# A nanobody against hydroxymyristoyl-ACP dehydratase

A loop phenylalanine is the most distinctive residue of this site on the hydroxymyristoyl-ACP dehydratase of Desulfosarcina. Its ring meets both the framework and the second binding loop, CDR2, of the starting nanobody. Every structure and every effect on binding described here is a computed prediction, not a measurement.

Target sequence: MWYEMKIRTMPDSTDRVAEATIAPDSPWFDGHFPNQPVLPGIAQLEMVFDLIRRYASRPLRIAEVSRVRFKRMIVPEDRVTIVATPRPANANVYTFRLEKADGLVTTGTMTVETTTEETDN

Starting nanobody: QVKLEESGGGLVQAGGSLRLSCAASGRTSSIDSMGWFRQTPGKERELVAAIELEFGPPHYADSVKGRFTISRDNAKSTVYLQMNSLKPEDTAVYYCAALRLRVKKYYWGPGTQVTVSS

Co-folded model of the target and the binder:
């Protein structure tokens, strides 16, 4: 299991919010790094994308990631809150952040788009 | 399929500085992280510093924090290790390493000797 995500319902907000825990035996920590297990930056972005696409009615892909800032590390057994907020003027653009109990972990912007591939048969 | 080549090692007096470079060639687009390990005879390799090539902060062993700085130049597929305030216990063979995270595979350079004299 790479990680587990639990969606938090936010009925009065456009924010999409989830909590994630990454077990010590997650493949994300294997070799990254010996005696210093830390969650890779790319894994954090995959979690953000998983949150965004959870409610999509069509397949999505990441079009762009920008303005990413890493402030804290995520280590095994951390409980991480992921927040993705659609921009009012363009619902394909999300600002995002990851947080844990002792503060902000990562912020950035993720732009998604529907895949152009049609389902053929 | 990835080849690593270190440079910049040598002999330096305690308190001095060295800058190591590691250039990656071959199928470099699959590399997630690069870094430096070191080894003295009779001991296992230990992580010194590592950096994620696309997204993520640098990582350091406690013994080198504040003295060593890792940096990257993605256009050249190269990482650098600036080693300041060198101590005799920093003497070791320094190995560049590249990690493909999804397949859990490390690639290793041949190593470069760093010797810090008292």
């Amino acid at each position: 299991m790479w990680y587990e995500m639990k969606i938090r319902t936010m009925p009065d907000s456009t924010d999409r919010v989830a909590e994630a825990t990454i077990a010590p035996d997650s493949p994300w920590f294997d070799g990254h790094f010996p005696n210093q297990p830390v969650l890779p930056g790319i894994a954090q972005l995959e979690m953000v994308f998983d949150l965004i696409r959870r409610y999509a009615s069509r397949p999505l892909r990441i079009a762009e990631v920008s303005r990413v800032r890493f402030k804290r590390m995520i280590v095994p057994e951390d409980r991480v809150t992921i927040v993705a907020t659609p921009r009012p003027a363009n619902a394909n653009v999300y600002t995002f952040r990851l947080e844990k109990a002792d503060g902000l972990v990562t912020t950035g912007t993720m732009t998604v788009e529907t895949t152009t591939e049609e389902t053929d048969n | 399929q990835v080849k690593l080549e270190e440079s910049g090692g040598g002999l330096v007096q305690a308190g001095g500085s060295l800058r190591l470079s590691c250039a990656a060639s071959g199928r470099t687009s699959s590399i997630d992280s690069m870094g430096w390990f070191r080894q003295t005879p009779g001991k296992e390799r230990e992580l010194v510093a590592a950096i994620e090539l696309e997204f993520g902060p640098p990582h350091y062993a406690d013994s080198v924090k504040g003295r060593f700085t890792i940096s990257r130049d993605n256009a050249k597929s190269t990482v650098y290790l600036q080693m300041n305030s060198l101590k005799p216990e920093d003497t070791a063979v320094y190995y560049c390493a590249a990690l493909r995270l999804r397949v859990k595979k490390y690639y290793w350079g041949p190593g470069t000797q760093v010797t810090v004299s008292s």

Numbering runs sequentially along each chain, without an antibody scheme. The phenylalanine is target Phe33, and binder Leu47, Ala50 and His59 gather around it. Within CDR2, Glu52 hydrogen-bonds to the backbone of target Gly41, while Phe55 and Pro57 lie against target Phe70. CDR3 covers the target stretch around Trp28, Asp30, Gly31 and His32. Each candidate is made from the best design so far and compared with it.

## Around target Phe33 and Phe70

With S33I in CDR1, computed binding goes down. Binder Ser33 only grazes target His32 and Phe33, and the isoleucine version cannot be placed reliably on the target. A larger, wholly nonpolar side chain may fit poorly beside these rings, though there is no dependable structure to show it. Serine stays.

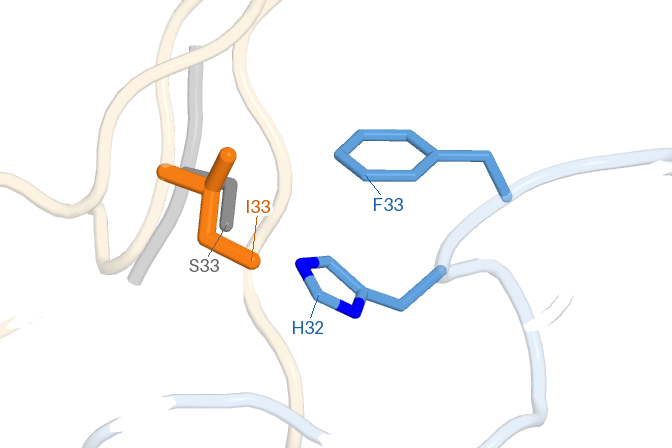
S33I beside target His32 and Phe33, with the old side chain in gray, the new one in orange and target residues in blue. Dashes in these pictures mark polar contacts in a single prediction; a bond that most other predictions lack is treated as absent in the text.

Pairing H59F in CDR2 with Y106K in CDR3 decreases predicted affinity. Binder His59 rests against target Phe33, Val38 and Met73, and binder Tyr106 hydrogen-bonds to the backbone of target Gly31. The candidate has no trustworthy bound arrangement, so either substitution could be responsible. Neither is kept.

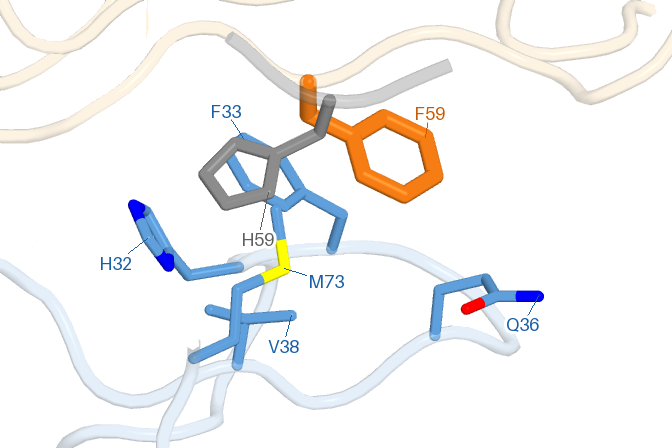
H59F among target His32, Phe33, Gln36, Val38 and Met73.

Predicted affinity increases with P57R in CDR2. Proline offers only packing against target Phe70. Arginine keeps that contact, extends to target Met73 and hydrogen-bonds to the backbone of target Leu39, although binder Phe55 loses touch with target Val65. The likely advantage is a long side chain that can lie along a ring and still deliver a donor to a backbone carbonyl. Arg57 is carried forward.

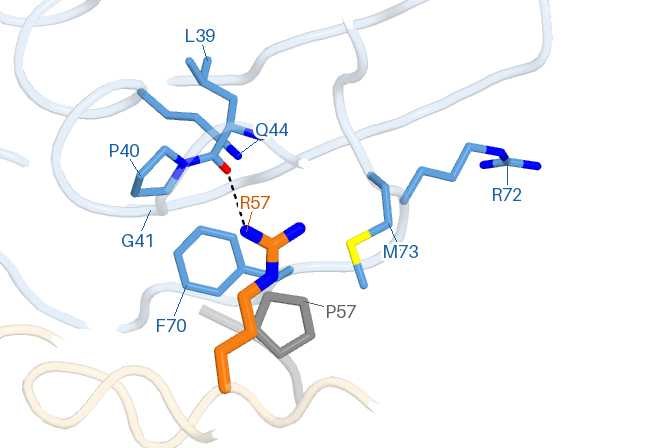
P57R with target residues including Leu39, Phe70 and Met73.

Making F55Y and R57L together in CDR2 leaves computed binding about the same. Like the phenylalanine before it, binder Tyr55 contacts target Leu45 and Phe70, but it trades Val68 for Val65. Binder Leu57 retains target Phe70 and gives up Met73 and the bond to Leu39. One substitution may offset the other, or both may be nearly neutral. The best design so far keeps Phe55 and Arg57.

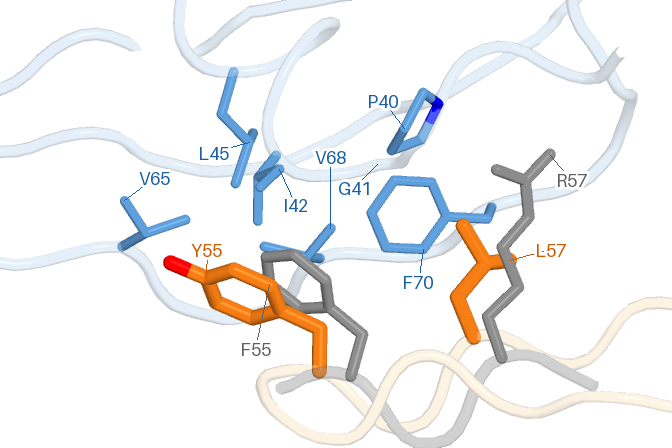
F55Y and R57L with target residues including Leu45, Val65, Val68 and Phe70.

## The target loop from Asp30 to Pro34

A candidate carrying A50L in CDR2 and L101N in CDR3 shows a large decrease in predicted affinity. Beforehand, binder Ala50 sits against target Phe33, and binder Leu101 against target Trp28, His32, Pro40 and Ile42. Afterward, no reliable complex emerges. Crowding at position 50 and lost hydrophobic packing at 101 are both plausible, and the pair is dropped.

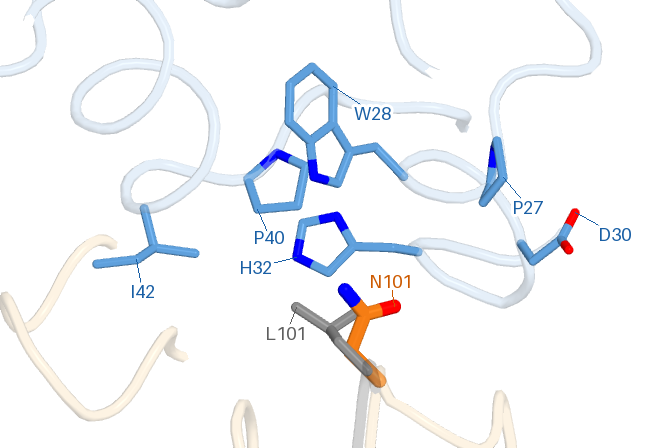
L101N near target Trp28, His32, Pro40 and Ile42.

Y106F alone sends computed binding sharply down. This CDR3 substitution removes the hydroxyl with which binder Tyr106 bonds to the backbone of target Gly31, and the nanobody's placement becomes uncertain. A bare hydrophobic ring seems a poor partner for this stretch of polar backbone. Tyrosine is retained.

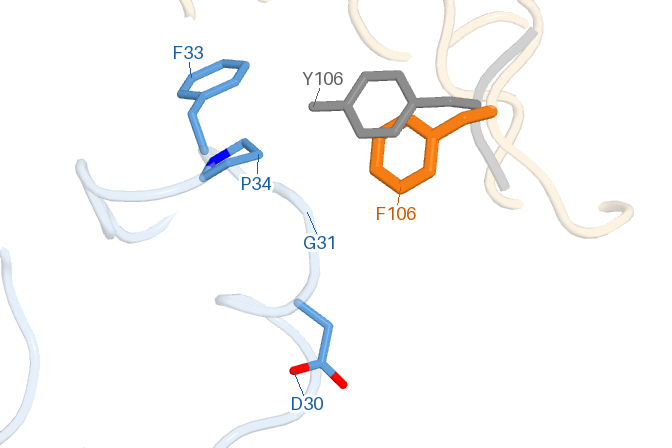
Y106F laid onto the earlier design's pose, beside target Asp30, Gly31, Phe33 and Pro34.

When S33L in CDR1 is combined with L99T in CDR3, predicted affinity decreases. Binder Ser33 by now leans on target Phe33, and leucine adds His32. Binder Thr99, however, lacks the contact that Leu99 makes with that histidine. Elsewhere, binder Glu52, His59 and Lys104 lose target His32, Val38 and Pro27 respectively, while binder Arg102 gains target Trp2. The losses may outweigh the gains, but cannot be assigned to either substitution. Both are set aside.

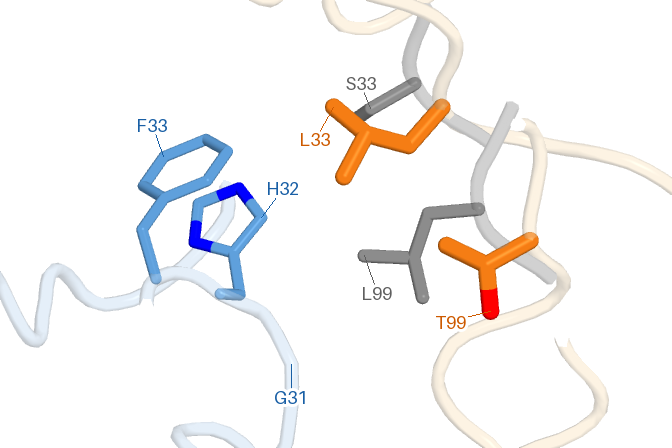
S33L and L99T next to target Gly31, His32 and Phe33.

Computed binding drops steeply with H59D in CDR2. The histidine lies among target Phe33, Val38 and Met73, whereas the aspartate candidate finds no convincing position on the target. A short, charged side chain probably pays heavily for shedding water among these nonpolar neighbors, and it supplies no ring for packing. His59 remains.

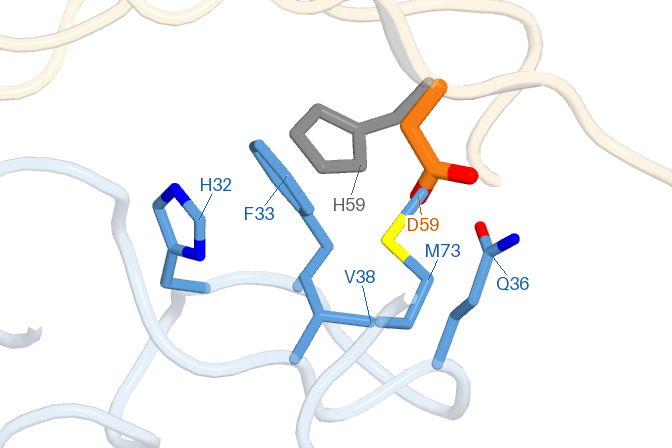
H59D laid onto the earlier design's pose, with target residues including Phe33, Val38 and Met73.

S33T in CDR1 and G56D in CDR2 together increase predicted affinity. Binder Thr33 contacts target His32 as well as Phe33, while binder His59 lets go of target Met73. Position 56 has no lasting target contact as either glycine or aspartate. Threonine may suit the loop by adding a methyl group while keeping a hydroxyl, which isoleucine and leucine lack, but its contribution is not isolated. Both substitutions join the best design so far.

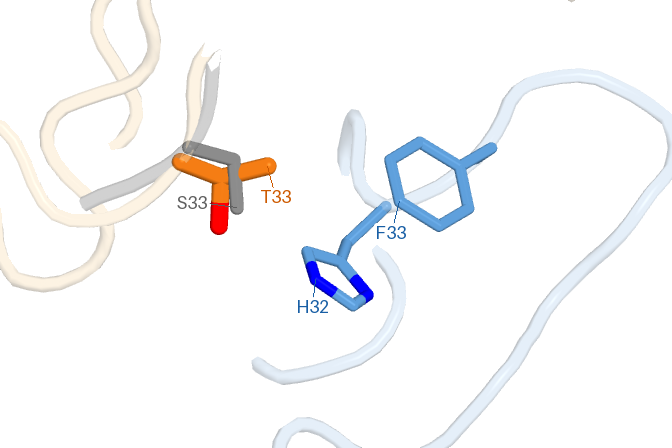
S33T alongside target His32 and Phe33.

With K105Q in CDR3, computed binding goes up. Neither lysine nor glutamine makes a persistent contact with the target here. New hydrogen bonds appear elsewhere, from binder Thr33 to target His32 and from binder Tyr106 to the backbone of target Asp30. The effect is presumably indirect, perhaps through the way CDR3 settles. Gln105 is kept.

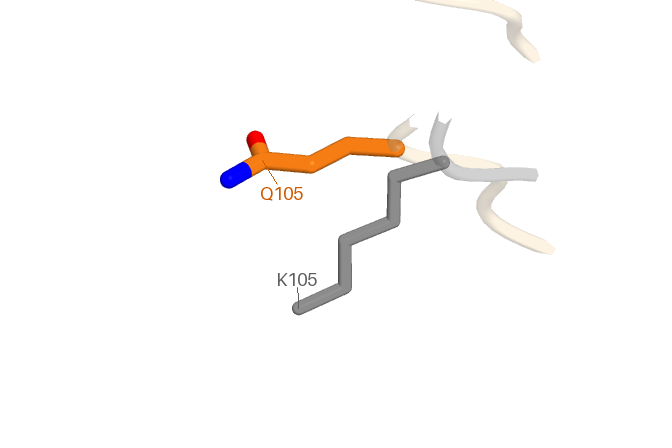
K105Q, with no target residue close enough to be drawn.

## CDR2 along target Leu39 to Leu45

E52P greatly decreases predicted affinity. Binder Glu52 lies against target Pro40 and hydrogen-bonds to the backbone of Gly41, and the proline candidate yields no dependable complex. Proline cannot reproduce that side-chain bond and also restricts the binder's backbone, so the cost may come from chemistry, loop shape or both. Glutamate stays.

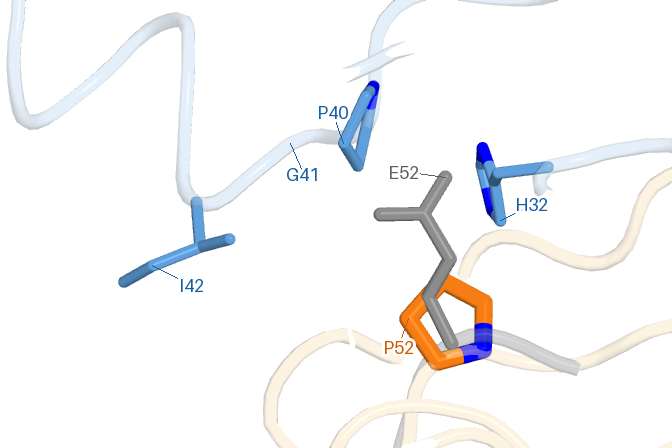
E52P near target His32, Pro40, Gly41 and Ile42.

Two positions along, E54M raises computed binding. Binder Glu54 has no stable partner on the target, whereas methionine reaches target Leu45. A flexible nonpolar side chain plausibly extends the hydrophobic patch that neighboring binder Phe55 already forms. Met54 is carried forward.

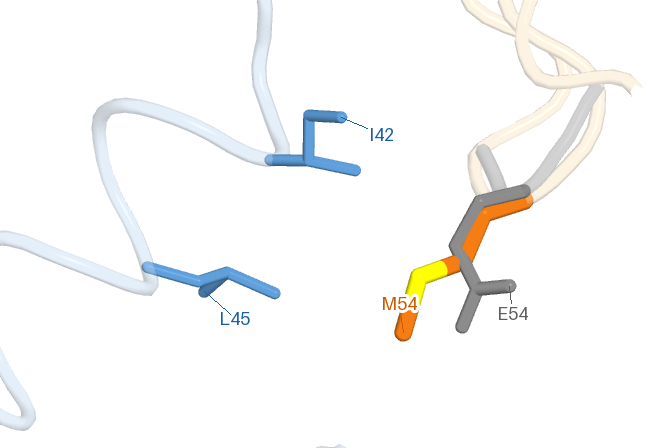
E54M with target Ile42 and Leu45.

R57K brings a large fall in predicted affinity. Lysine keeps the positive charge and the contact with target Phe70, but the bond to the backbone of target Leu39 disappears. Binder Phe55 also loses target Gly41 and Ile42, and binder Leu101 loses Ile42. Arginine's reach may help seat this whole region. The missing bond is unlikely to be the full explanation, since the earlier Tyr55 and Leu57 pair lacks it at no evident cost. Arg57 is retained.

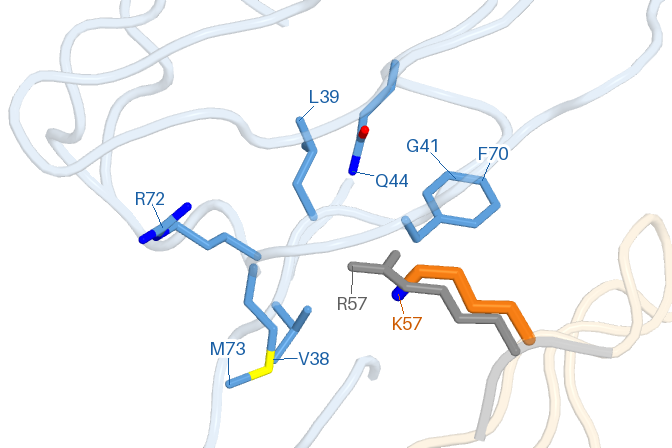
R57K among target residues including Leu39, Gly41, Phe70 and Met73.

## Target Trp28, His32 and their neighbors

Computed binding goes down with L101Y in CDR3. At this stage binder Leu101 contacts target His32, Pro40 and Ile42. Tyrosine keeps these, adds target Trp28 and hydrogen-bonds to His32, while the bond from binder Tyr106 shifts from the backbone of target Asp30 to that of Gly31. The richer contacts do not explain the decline, though fitting the larger ring may introduce strain. Leucine stays.

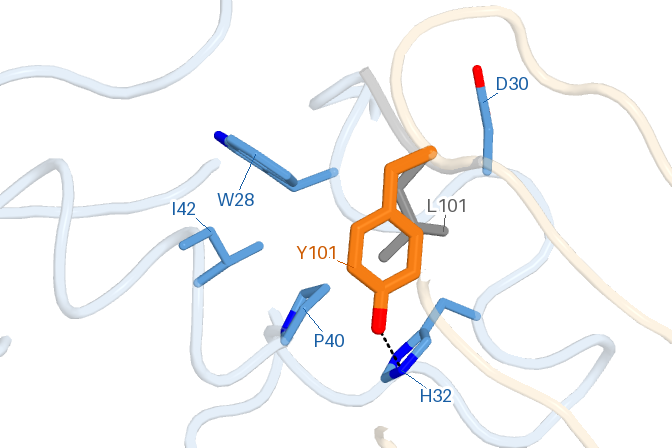
L101Y with target Trp28, Asp30, His32, Pro40 and Ile42.

For A50Y in CDR2, predicted affinity decreases sharply. Alanine touches target Phe33, and tyrosine reaches His32 as well. Framework residues Phe37 and Leu47 gain target Phe33 and Gln36 respectively, but binder His59 loses target Phe33 and Val38, and binder Arg57 loses its bond to target Leu39. The bulky ring appears to displace the surrounding CDR2 contacts, and Ala50 is kept.

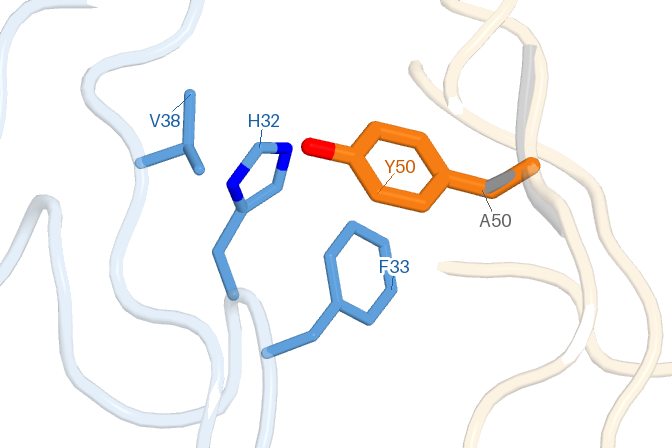
A50Y beside target His32, Phe33 and Val38.

R102M in CDR3 lowers computed binding. In the best design so far, binder Arg102 lies against target Trp2 and Trp28 and forms a salt bridge with Glu46. Methionine holds none of these. Binder Leu101 also loses target His32 and Ile42, and binder Tyr106 switches its bond from target Asp30 to Gly31. A flat, positively charged group probably suits this mix of aromatic rings and an acid, and arginine remains.

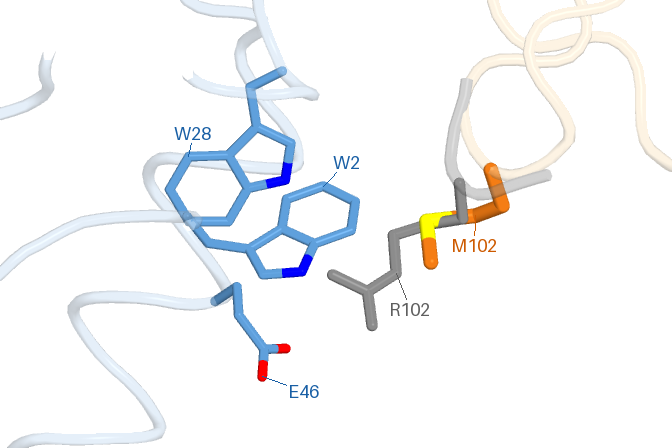
R102M near target Trp2, Trp28 and Glu46.

Predicted affinity is essentially unchanged by Y106R in CDR3. Binder Tyr106 bonds to the backbone of target Asp30 and rests on Gly31. Arginine only brushes them, and the salt bridge between binder Lys104 and target Asp30 is lost too. The contacts do not explain why this is tolerated when phenylalanine is not. A polar tip may matter, but the earlier candidate with Lys106 and Phe59 fares worse, and the surrounding design has since changed. Tyr106 stays.

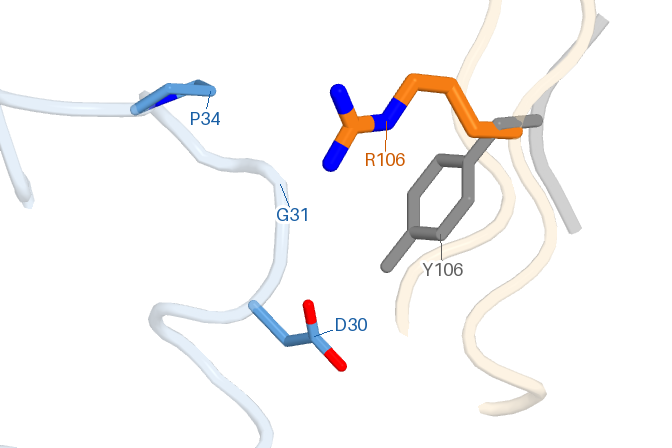
Y106R next to target Asp30, Gly31 and Pro34.

## The whole interface

The best design overall carries S33T, E54M, G56D, P57R and K105Q. Its computed binding is far above that of the starting nanobody, and its interface is predicted with confidence.

Final nanobody: QVKLEESGGGLVQAGGSLRLSCAASGRTSSIDTMGWFRQTPGKERELVAAIELMFDRPHYADSVKGRFTISRDNAKSTVYLQMNSLKPEDTAVYYCAALRLRVKQYYWGPGTQVTVSS

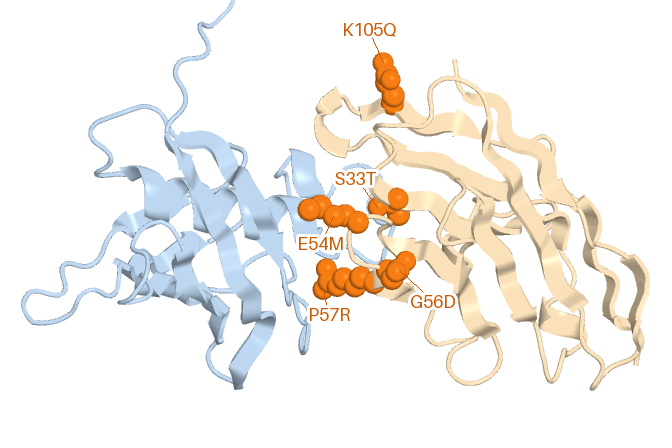
The final complex, with the target in pale blue, the binder in pale orange and side chains that differ from the start as orange spheres.

Around target Phe33, the predictions favor a close fit with little added bulk: small Ala50, the ring of His59 and modestly sized, polar Thr33, whose benefit is seen only together with Asp56. The binder's framework completes this surface, with Leu47 on target Phe33, Phe37 on target Pro34 and the backbone of Tyr60 bonded to target Gln36.

Across the rest of CDR2, they favor hydrogen bonds to the target backbone alongside hydrophobic packing. Binder Glu52 bonds to target Gly41, and binder Arg57 to target Leu39. Nonpolar Met54 and Phe55 between them cover target Ile42, Leu45, Val68 and Phe70.

In CDR3, they favor aliphatic Leu101, positively charged Arg102 by the target's tryptophans and Glu46, and glutamine over lysine at 105, despite its lack of direct contact. Binder Lys104 and Tyr106 engage target Asp30, although arginine at 106 does about as well with neither the salt bridge nor the hydrogen bond.

The predictions weigh most heavily against tyrosine at binder position 50, proline at 52, lysine at 57, aspartate at 59, phenylalanine at 106 and the pairing of Leu50 with Asn101. Isoleucine at 33, tyrosine at 101 and methionine at 102 are also disfavored. Neither chemical similarity nor extra contact guarantees higher predicted affinity here. What the predictions favor is added packing or hydrogen bonding that leaves the fit around target Phe33 and the CDR2 bonds to the target backbone intact.